The binder covers a largely helical surface of MraZ, a transcriptional regulator from Alphaproteobacteria, where leucine, methionine and phenylalanine side chains lie among charged and polar residues. It is a minibinder of 94 residues that initially meets the target mainly through its first helix.

Target sequence: MSLFLSSYENRLDTKGRISVPASFRSSVSNEKFAGVVLYRSFTHNCIEGLSMSRMEQLASATDKMGVFDDALDDLSAMLFADARPLAFDVTGRIVIPADLLQHAGITDRAVFVGRGNSFQIWNPDAFRAAQTQSLNNLRAARPNLKICE

Starting binder sequence: SESTNDKDLPPQEQVEVELDVMFLQLQIGKITPLDLAEFVAKAKKRLNNPEAQIHILQQVEDHIQNNGPPKDKDGNEVSFEDFLDLVEEAIKKQ

Predicted starting complex, target first:
């Protein structure tokens, strides 16, 4: 089981090449596929990332659970058909396709954010804005909670 | 390395992966919070292990914290506390 923790900011070159954090590469070091799988987030302007083995587990679970032909078609079209396996080069970098970068609003910097069994890749400014909104939402949902700003 | 690292997951890990599939279906609008609650009720029964049951509920709580409360068929937000009520109701119907 791969585990992705902490946040790391790295630069992209003009080809869209970026170093994957060493701890994230270590998390997939026992995989047959030396790389990560990326897809567009359904809920945020960010890129979702996971190991190939985790993607295979999701696909297998979808097959075993799939009694809904329409749901399987939609998930297949939105996730499995669109997902990009991206291999590490010899220095531990990946080349992120331009359409994923455009979806996330990423140009020259990105932040890798661990989410446990998965990770995300964000525009740094968008990530900070999303964190601020989440904190404000927490205060609105729990008005008697006193948090220093 | 485990020789069974992809196909024969332990029951708790299998439920965790299935729950992630349910979250993906929820995010694309193919299921409702009630569908998720019914799945969780069945999963609690399958696991029959209090620590595993707590873990899957924490997984749902984490999802809601990261993505906001999902909406039911009528467009009402379903908080984690509302979700727990749905799970208890689904257990009673089993």
């Amino acid at each position: 089981m791969s585990l992705f923790l902490s946040s790391y900011e790295n630069r992209l070159d003009t080809k869209g090449r970026i170093s994957v954090p060493a701890s994230f590469r270590s998390s997939v070091s026992n995989e047959k596929f030396a790389g990560v799988v990326l897809y567009r987030s359904f809920t945020h302007n960010c890129i979702e990332g996971l190991s190939m083995s985790r993607m295979e587990q999701l696909a297998s679970a979808t097959d075993k659970m799939g009694v809904f032909d329409d749901a399987l078609d939609d998930l297949s079209a939105m996730l499995f058909a669109d997902a990009r396996p991206l291999a590490f080069d010899v220095t531990g970098r990946i080349v992120i396709p331009a359409d994923l970068l455009q979806h996330a609003g990423i140009t020259d910097r990105a932040v890798f954010v661990g989410r446990g069994n998965s990770f995300q890749i964000w525009n740094p400014d968008a990530f900070r804005a999303a964190q601020t909104q989440s904190l404000n939402n927490l205060r609105a949902a729990r008005p008697n909670l006193k948090i220093c700003e | 390395s485990e020789s069974t690292n992809d196909k024969d997951l332990p029951p708790q890990e299998q439920v965790e992966v299935e729950l992630d599939v349910m979250f993906l279906q929820l995010q694309i609008g193919k299921i409702t919070p009630l569908d998720l609650a019914e799945f969780v009720a069945k999963a609690k029964k399958r696991l029959n292990n209090p620590e595993a049951q707590i873990h899957i509920l924490q997984q749902v709580e984490d999802h809601i914290q990261n993505n906001g409360p999902p909406k039911d068929k009528d467009g009402n937000e379903v908080s984690f506390e509302d979700f727990l009520d749905l799970v208890e109701e689904a257990i009673k119907k089993q």

All structures and outcomes here are computed, and none is measured in the laboratory. Each candidate is compared with the parent sequence, the best design up to that point.

## Candidate 1: D20F and L24F

Swapped into the parent sequence, D20F and L24F severely impair predicted binding. In the parent, binder Asp20 forms a salt bridge with target Arg54, and Leu24 rests on target Phe42 and Leu75. The candidate cannot be placed reliably on the target. Loss of the charge, crowding by the rings, or both may be responsible.

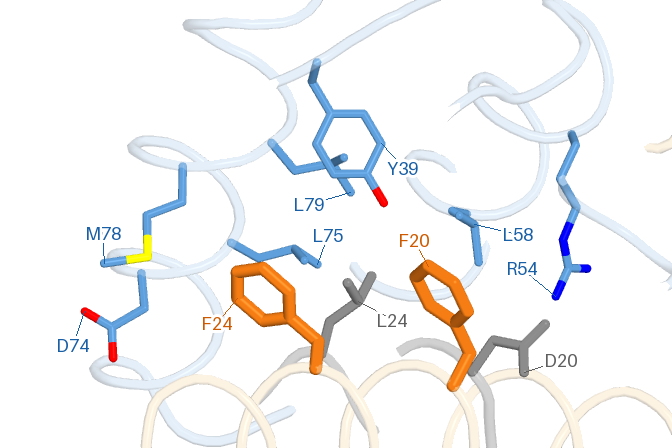
D20F and L24F, with old side chains in gray, new ones in orange and target residues, including Arg54 and Leu75, in blue. Dashes in these pictures mark polar contacts in a single prediction; the text follows the consensus of the predictions, so the two can differ.

## Candidate 2: Q25R and I28E

Once Q25R and I28E are in the sequence, affinity is expected to be far lower. Binder Gln25 originally grazes target Ala71 and Leu75, while Ile28 lies against target Phe42, Asp74, Leu75 and Met78. No dependable complex emerges. Both mutations bring charge to a mostly nonpolar patch, and Glu28 might also repel target Asp74.

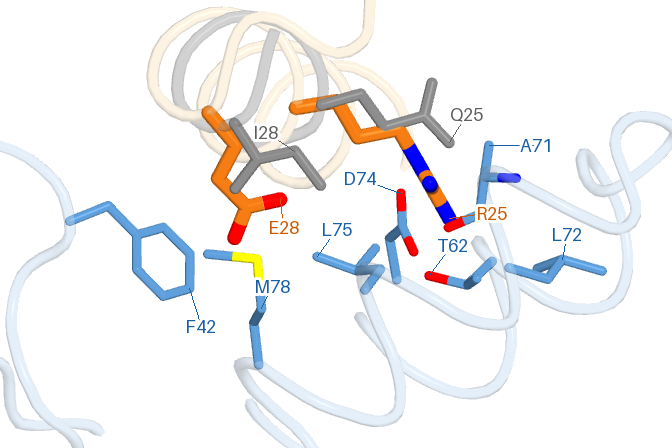
Q25R and I28E, overlaid on the parent's pose near target Phe42, Ala71, Asp74 and Leu75.

## Candidate 3: I54K

I54K appears to improve modelled binding and is carried forward. Neither isoleucine nor lysine at this position in the binder's third helix touches the target consistently, so the contacts do not explain the gain.

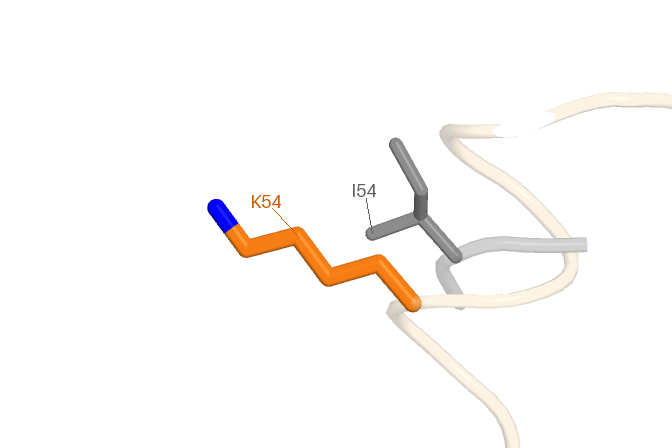
I54K, with no target residue near enough to be drawn.

## Candidate 4: E2I

Introduced into the parent sequence, E2I leaves predicted binding about the same and is not retained. Position 2, in the binder's N-terminal loop, makes no lasting target contact with either side chain, which is consistent with the outcome.

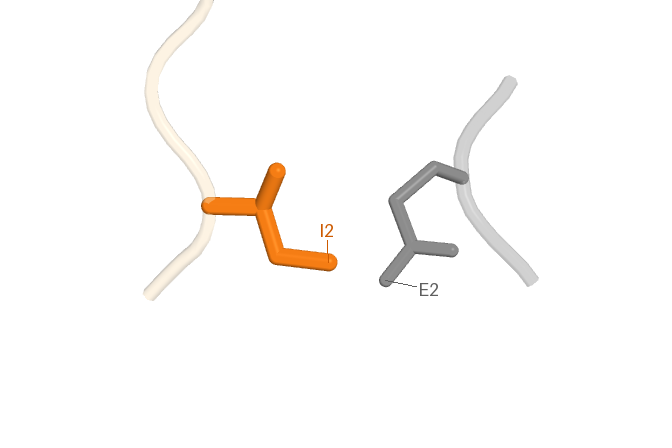
E2I, with the parent overlaid on the new pose and no target residue within drawing range.

## Candidate 5: S79Y

With S79Y in the sequence, computed affinity is essentially unchanged. Ser79, in a binder loop, has no stable target partner, and tyrosine only brushes target Asn137 and Ala141. Binder Asn66 gains a hydrogen bond to target Arg115, but these additions seem to count for little, and serine stays.

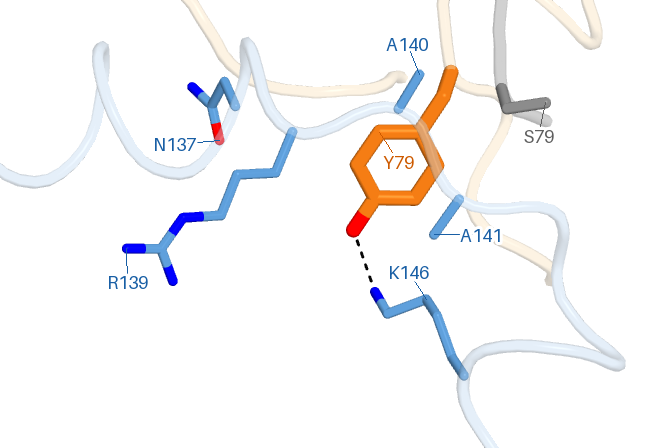
S79Y beside target Asn137, Arg139 and Ala141.

## Candidate 6: D6L

D6L appears to strengthen predicted binding and joins the parent sequence. In the binder's N-terminal loop, Asp6 only skims target Gln57, whereas Leu6 settles against target Ser60, Ala61 and Lys64 and makes a backbone hydrogen bond to Ser60. Binder Ser3 gains a backbone hydrogen bond to target Gln57, and Thr4 meets target Ser53 and Glu56. Leucine suits the alanine methyl group and the aliphatic stem of lysine, and plausibly anchors the whole loop.

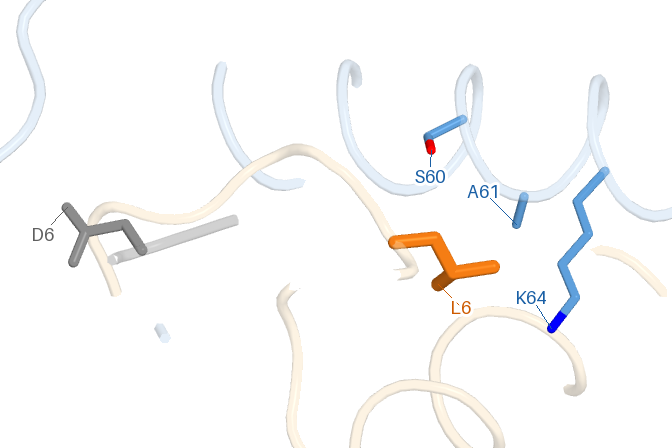
D6L near target Ser60, Ala61 and Lys64, with the parent overlaid on the new pose.

## Candidate 7: E2I and Q53M

Placed in the parent sequence, E2I and Q53M boost predicted binding, and both are kept. Neither position previously holds a target contact. Binder Ile2 now lies on target Asn30, Glu31 and Ser53, and Met53, in the third helix, meets target Cys148. Binder Lys44 also engages target Ile147 through Glu149, while Asn66 loses contact with target Arg115.

E2I alone is neutral in candidate 4, so either Q53M supplies the gain or the loop, now carrying Leu6, lets Ile2 contribute. This pairing cannot separate the two.

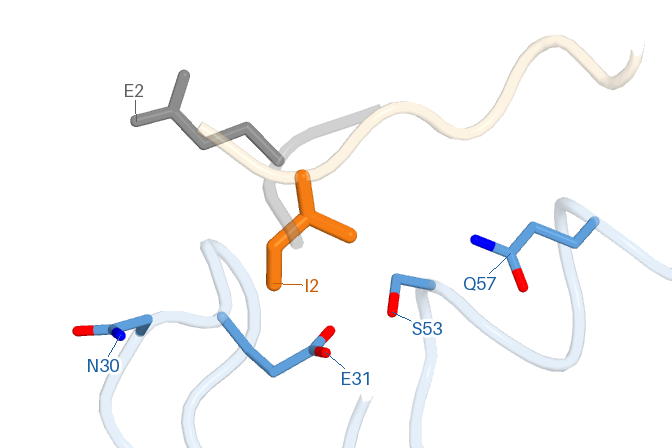
E2I beside target Asn30, Glu31 and Ser53.

## Candidate 8: L57W

Once L57W is present, affinity is expected to stay about level. This third-helix position trades target Ile147 for Cys148. Binder Leu84 gains both of those residues and Glu81 reaches target Pro143, but binder Lys44 releases the target's C-terminal end. Gains and losses may cancel, and leucine remains.

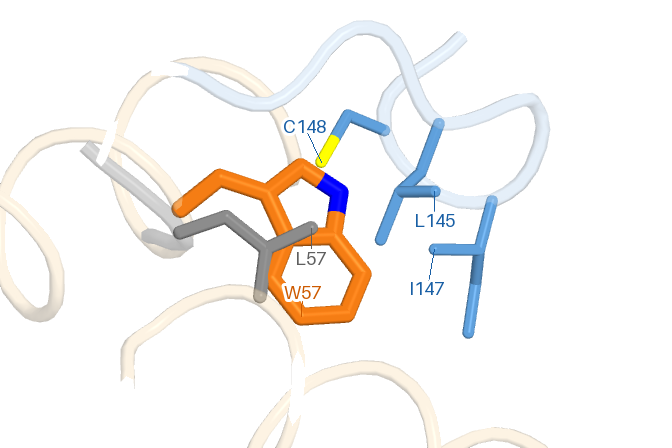
L57W near target Leu145, Ile147 and Cys148.

## Candidate 9: L6W and V21T

L6W and V21T appear to weaken modelled binding greatly. Binder Trp6 keeps the partners of leucine, and Thr21, in the first helix, still touches target Leu58, Thr62 and Met65. Losses elsewhere include a salt bridge from binder Glu18 to target Lys64. Burying a threonine hydroxyl among largely nonpolar groups could be costly, as could the bulk of tryptophan, but neither is tested alone.

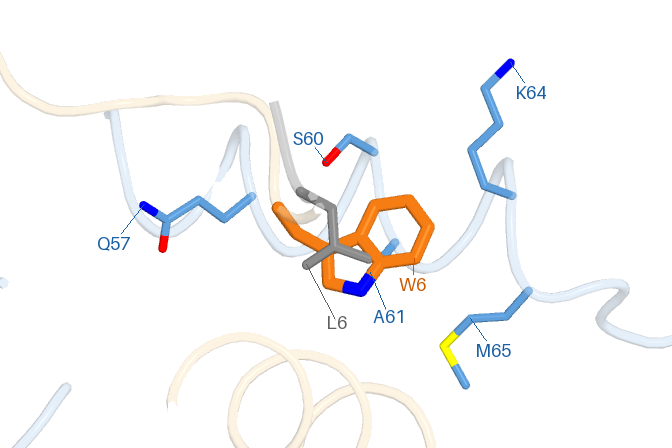
L6W against target Ser60, Ala61 and Lys64.

## Candidate 10: L9Q and L24E

Substituted into the parent sequence, L9Q and L24E sharply reduce predicted binding. Binder Leu9, in the N-terminal loop, originally leans on target Gln57, and Leu24 on target Phe42 and Leu75. The candidate has no trustworthy bound arrangement. A carboxylate facing those hydrophobic residues is a likely liability, although the polar Gln9 may share the blame.

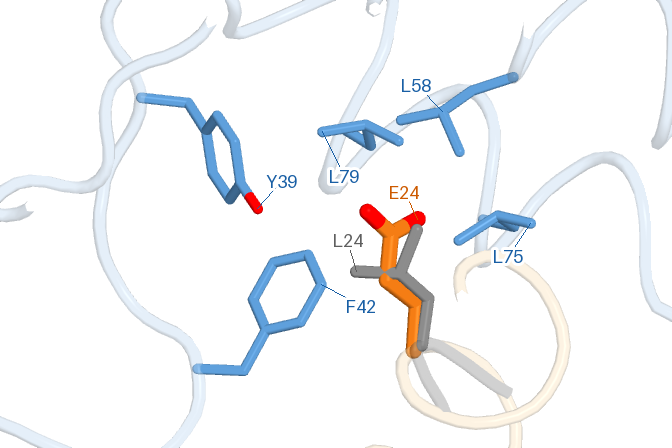
L24E, overlaid on the parent's pose near target Phe42, Leu58 and Leu75.

## Candidate 11: V17W

With V17W in place, computed affinity is far lower. Val17, in the binder's first helix, fits against target Gln57 and Leu58, and with tryptophan the binder's placement becomes uncertain. The indole probably needs more room than the site offers, keeping the helix from seating.

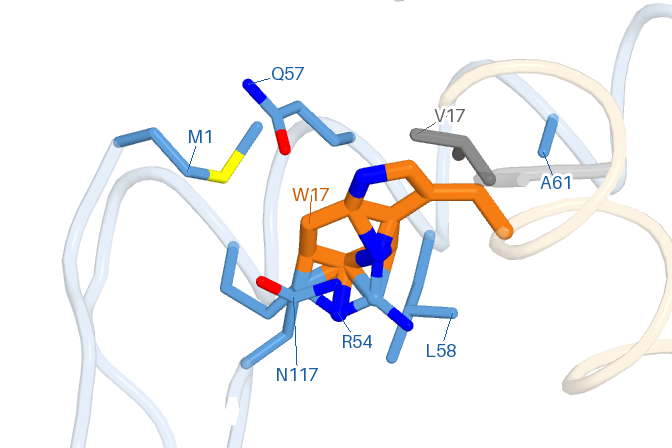
V17W near target Arg54, Gln57, Leu58 and Ala61.

## Candidate 12: S3P and Q25M

S3P and Q25M appear to enhance predicted binding, and both pass into the parent sequence. Binder Pro3 preserves the backbone hydrogen bond to target Gln57. Where Gln25 makes only glancing contact with target Met65, Ala71 and Leu75, Met25 nestles among target Phe68, Ala71, Leu72 and Leu75. Binder Met22 also gains target Phe68.

A flexible nonpolar side chain filling this hydrophobic patch is the more visible explanation, but proline may help by stiffening the loop, and the credit cannot be divided.

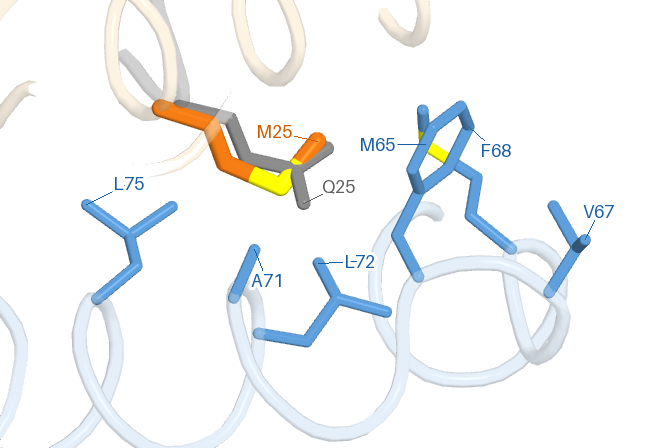
Q25M among target Phe68, Ala71, Leu72 and Leu75.

## Candidate 13: E18M and E81D

Swapped into the parent sequence, E18M and E81D strongly impair modelled binding. Binder Glu18, in the first helix, originally rests on target Met65, while Glu81, in the fourth, has no persistent target contact. No convincing pose results. The interface position is the more obvious suspect, but the contacts do not account for so large a loss.

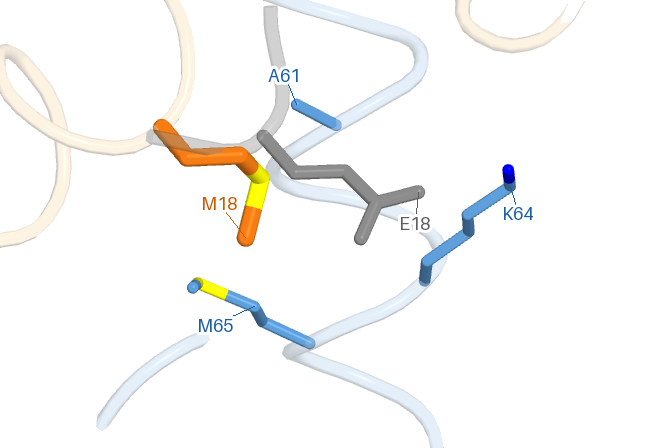
E18M beside target Ala61, Lys64 and Met65.

## Candidate 14: N66F

Once N66F is in the sequence, affinity is predicted to be much the same. Phe66, in the binder's third helix, retains the backbone hydrogen bond to target His44 and adds packing against target His44, Arg115, Gln120 and Trp122. The extra contact brings no evident benefit, and asparagine is kept.

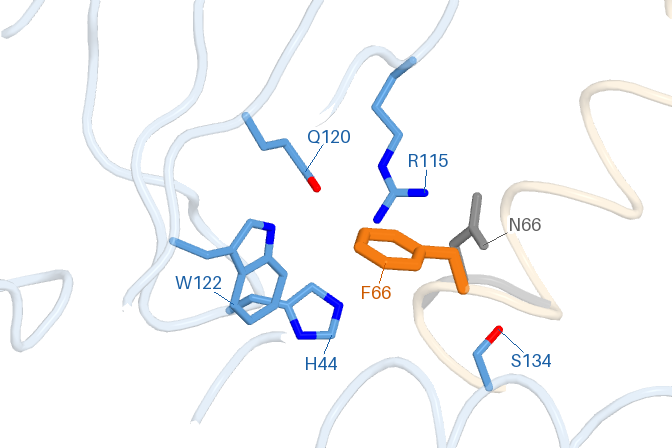
N66F among target His44, Arg115, Gln120 and Trp122.

## Candidate 15: I2F and L24I

I2F and L24I appear to weaken predicted binding. Binder Phe2 keeps the partners of isoleucine and adds target Met1. Ile24 still meets target Phe42 and Leu75, but binder Gln27 loses its contact with Phe42. Branching closer to the backbone at position 24 may disturb the fit of the helix, though an effect of Phe2 cannot be excluded.

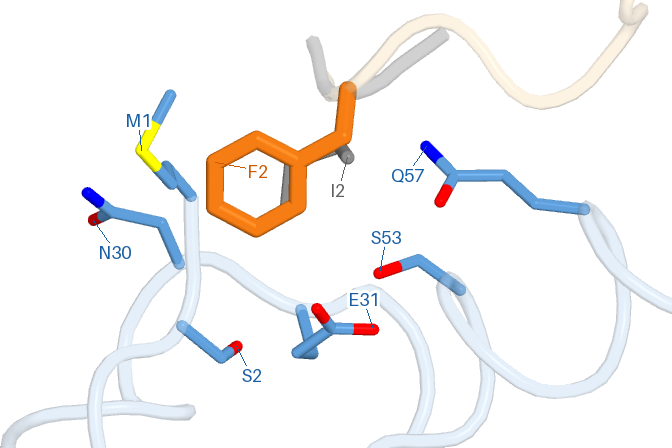
I2F near target Met1, Asn30, Glu31 and Ser53.

## Candidate 16: L6M and L9F

Introduced into the parent sequence, L6M and L9F reduce computed binding. Binder Met6 still touches target Ser60 and Ala61, but loses Lys64 and the backbone hydrogen bond to Ser60. Phe9 stays on target Gln57, while binder Ile2 parts from target Ser53. Together the mutations seem to loosen the N-terminal loop.

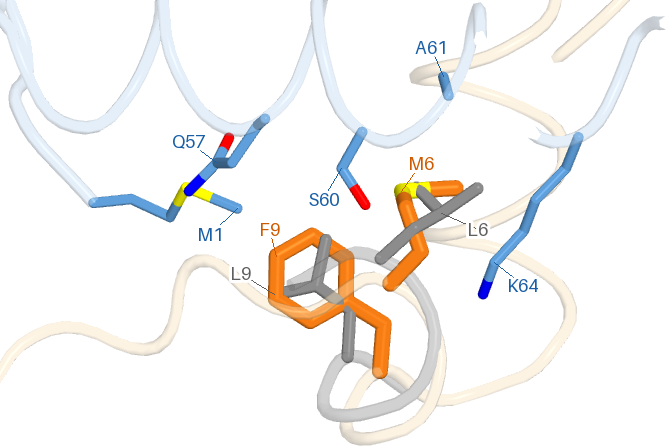
L6M and L9F near target Gln57, Ser60, Ala61 and Lys64.

## Best design and target preferences

Candidate 12 is the best design overall, with far better predicted binding than the start. It carries E2I, S3P, D6L, Q25M, Q53M and I54K.

Final binder sequence: SIPTNLKDLPPQEQVEVELDVMFLMLQIGKITPLDLAEFVAKAKKRLNNPEAMKHILQQVEDHIQNNGPPKDKDGNEVSFEDFLDLVEEAIKKQ

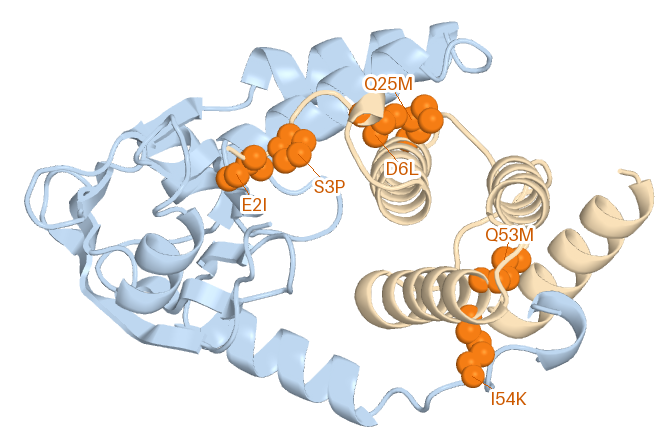
The final complex, with the target in pale blue, the binder in pale orange and side chains that differ from the start as orange spheres.

The predictions favor a first helix with a closely fitted nonpolar face. Binder Val17, Val21, Met22, Leu24, Met25 and Ile28 cover target Phe42, Leu58, Met65, Phe68 and Leu75. Alongside them, binder Asp20 and Lys30 form salt bridges with target Arg54 and Asp74, respectively.

They also favor an N-terminal loop laid along the target, with leucine at position 6 accompanied by Ile2, Pro3 and Leu9. On the third helix, the preferred Met53 and Lys54 both touch target Cys148 in the final complex, although the benefit of Lys54 precedes that contact.

The predictions argue against tryptophan at binder position 17. From paired mutations, and so less certainly, they disfavor polar or charged groups on the nonpolar face, reshaping the leucines at positions 6, 9 and 24, and giving up Glu18 or Asp20. Aromatic residues at positions 57, 66 and 79 bring no predicted gain. Overall, the computed preference is for moderately sized hydrophobic side chains that match the target surface, with complementary charges at its edge.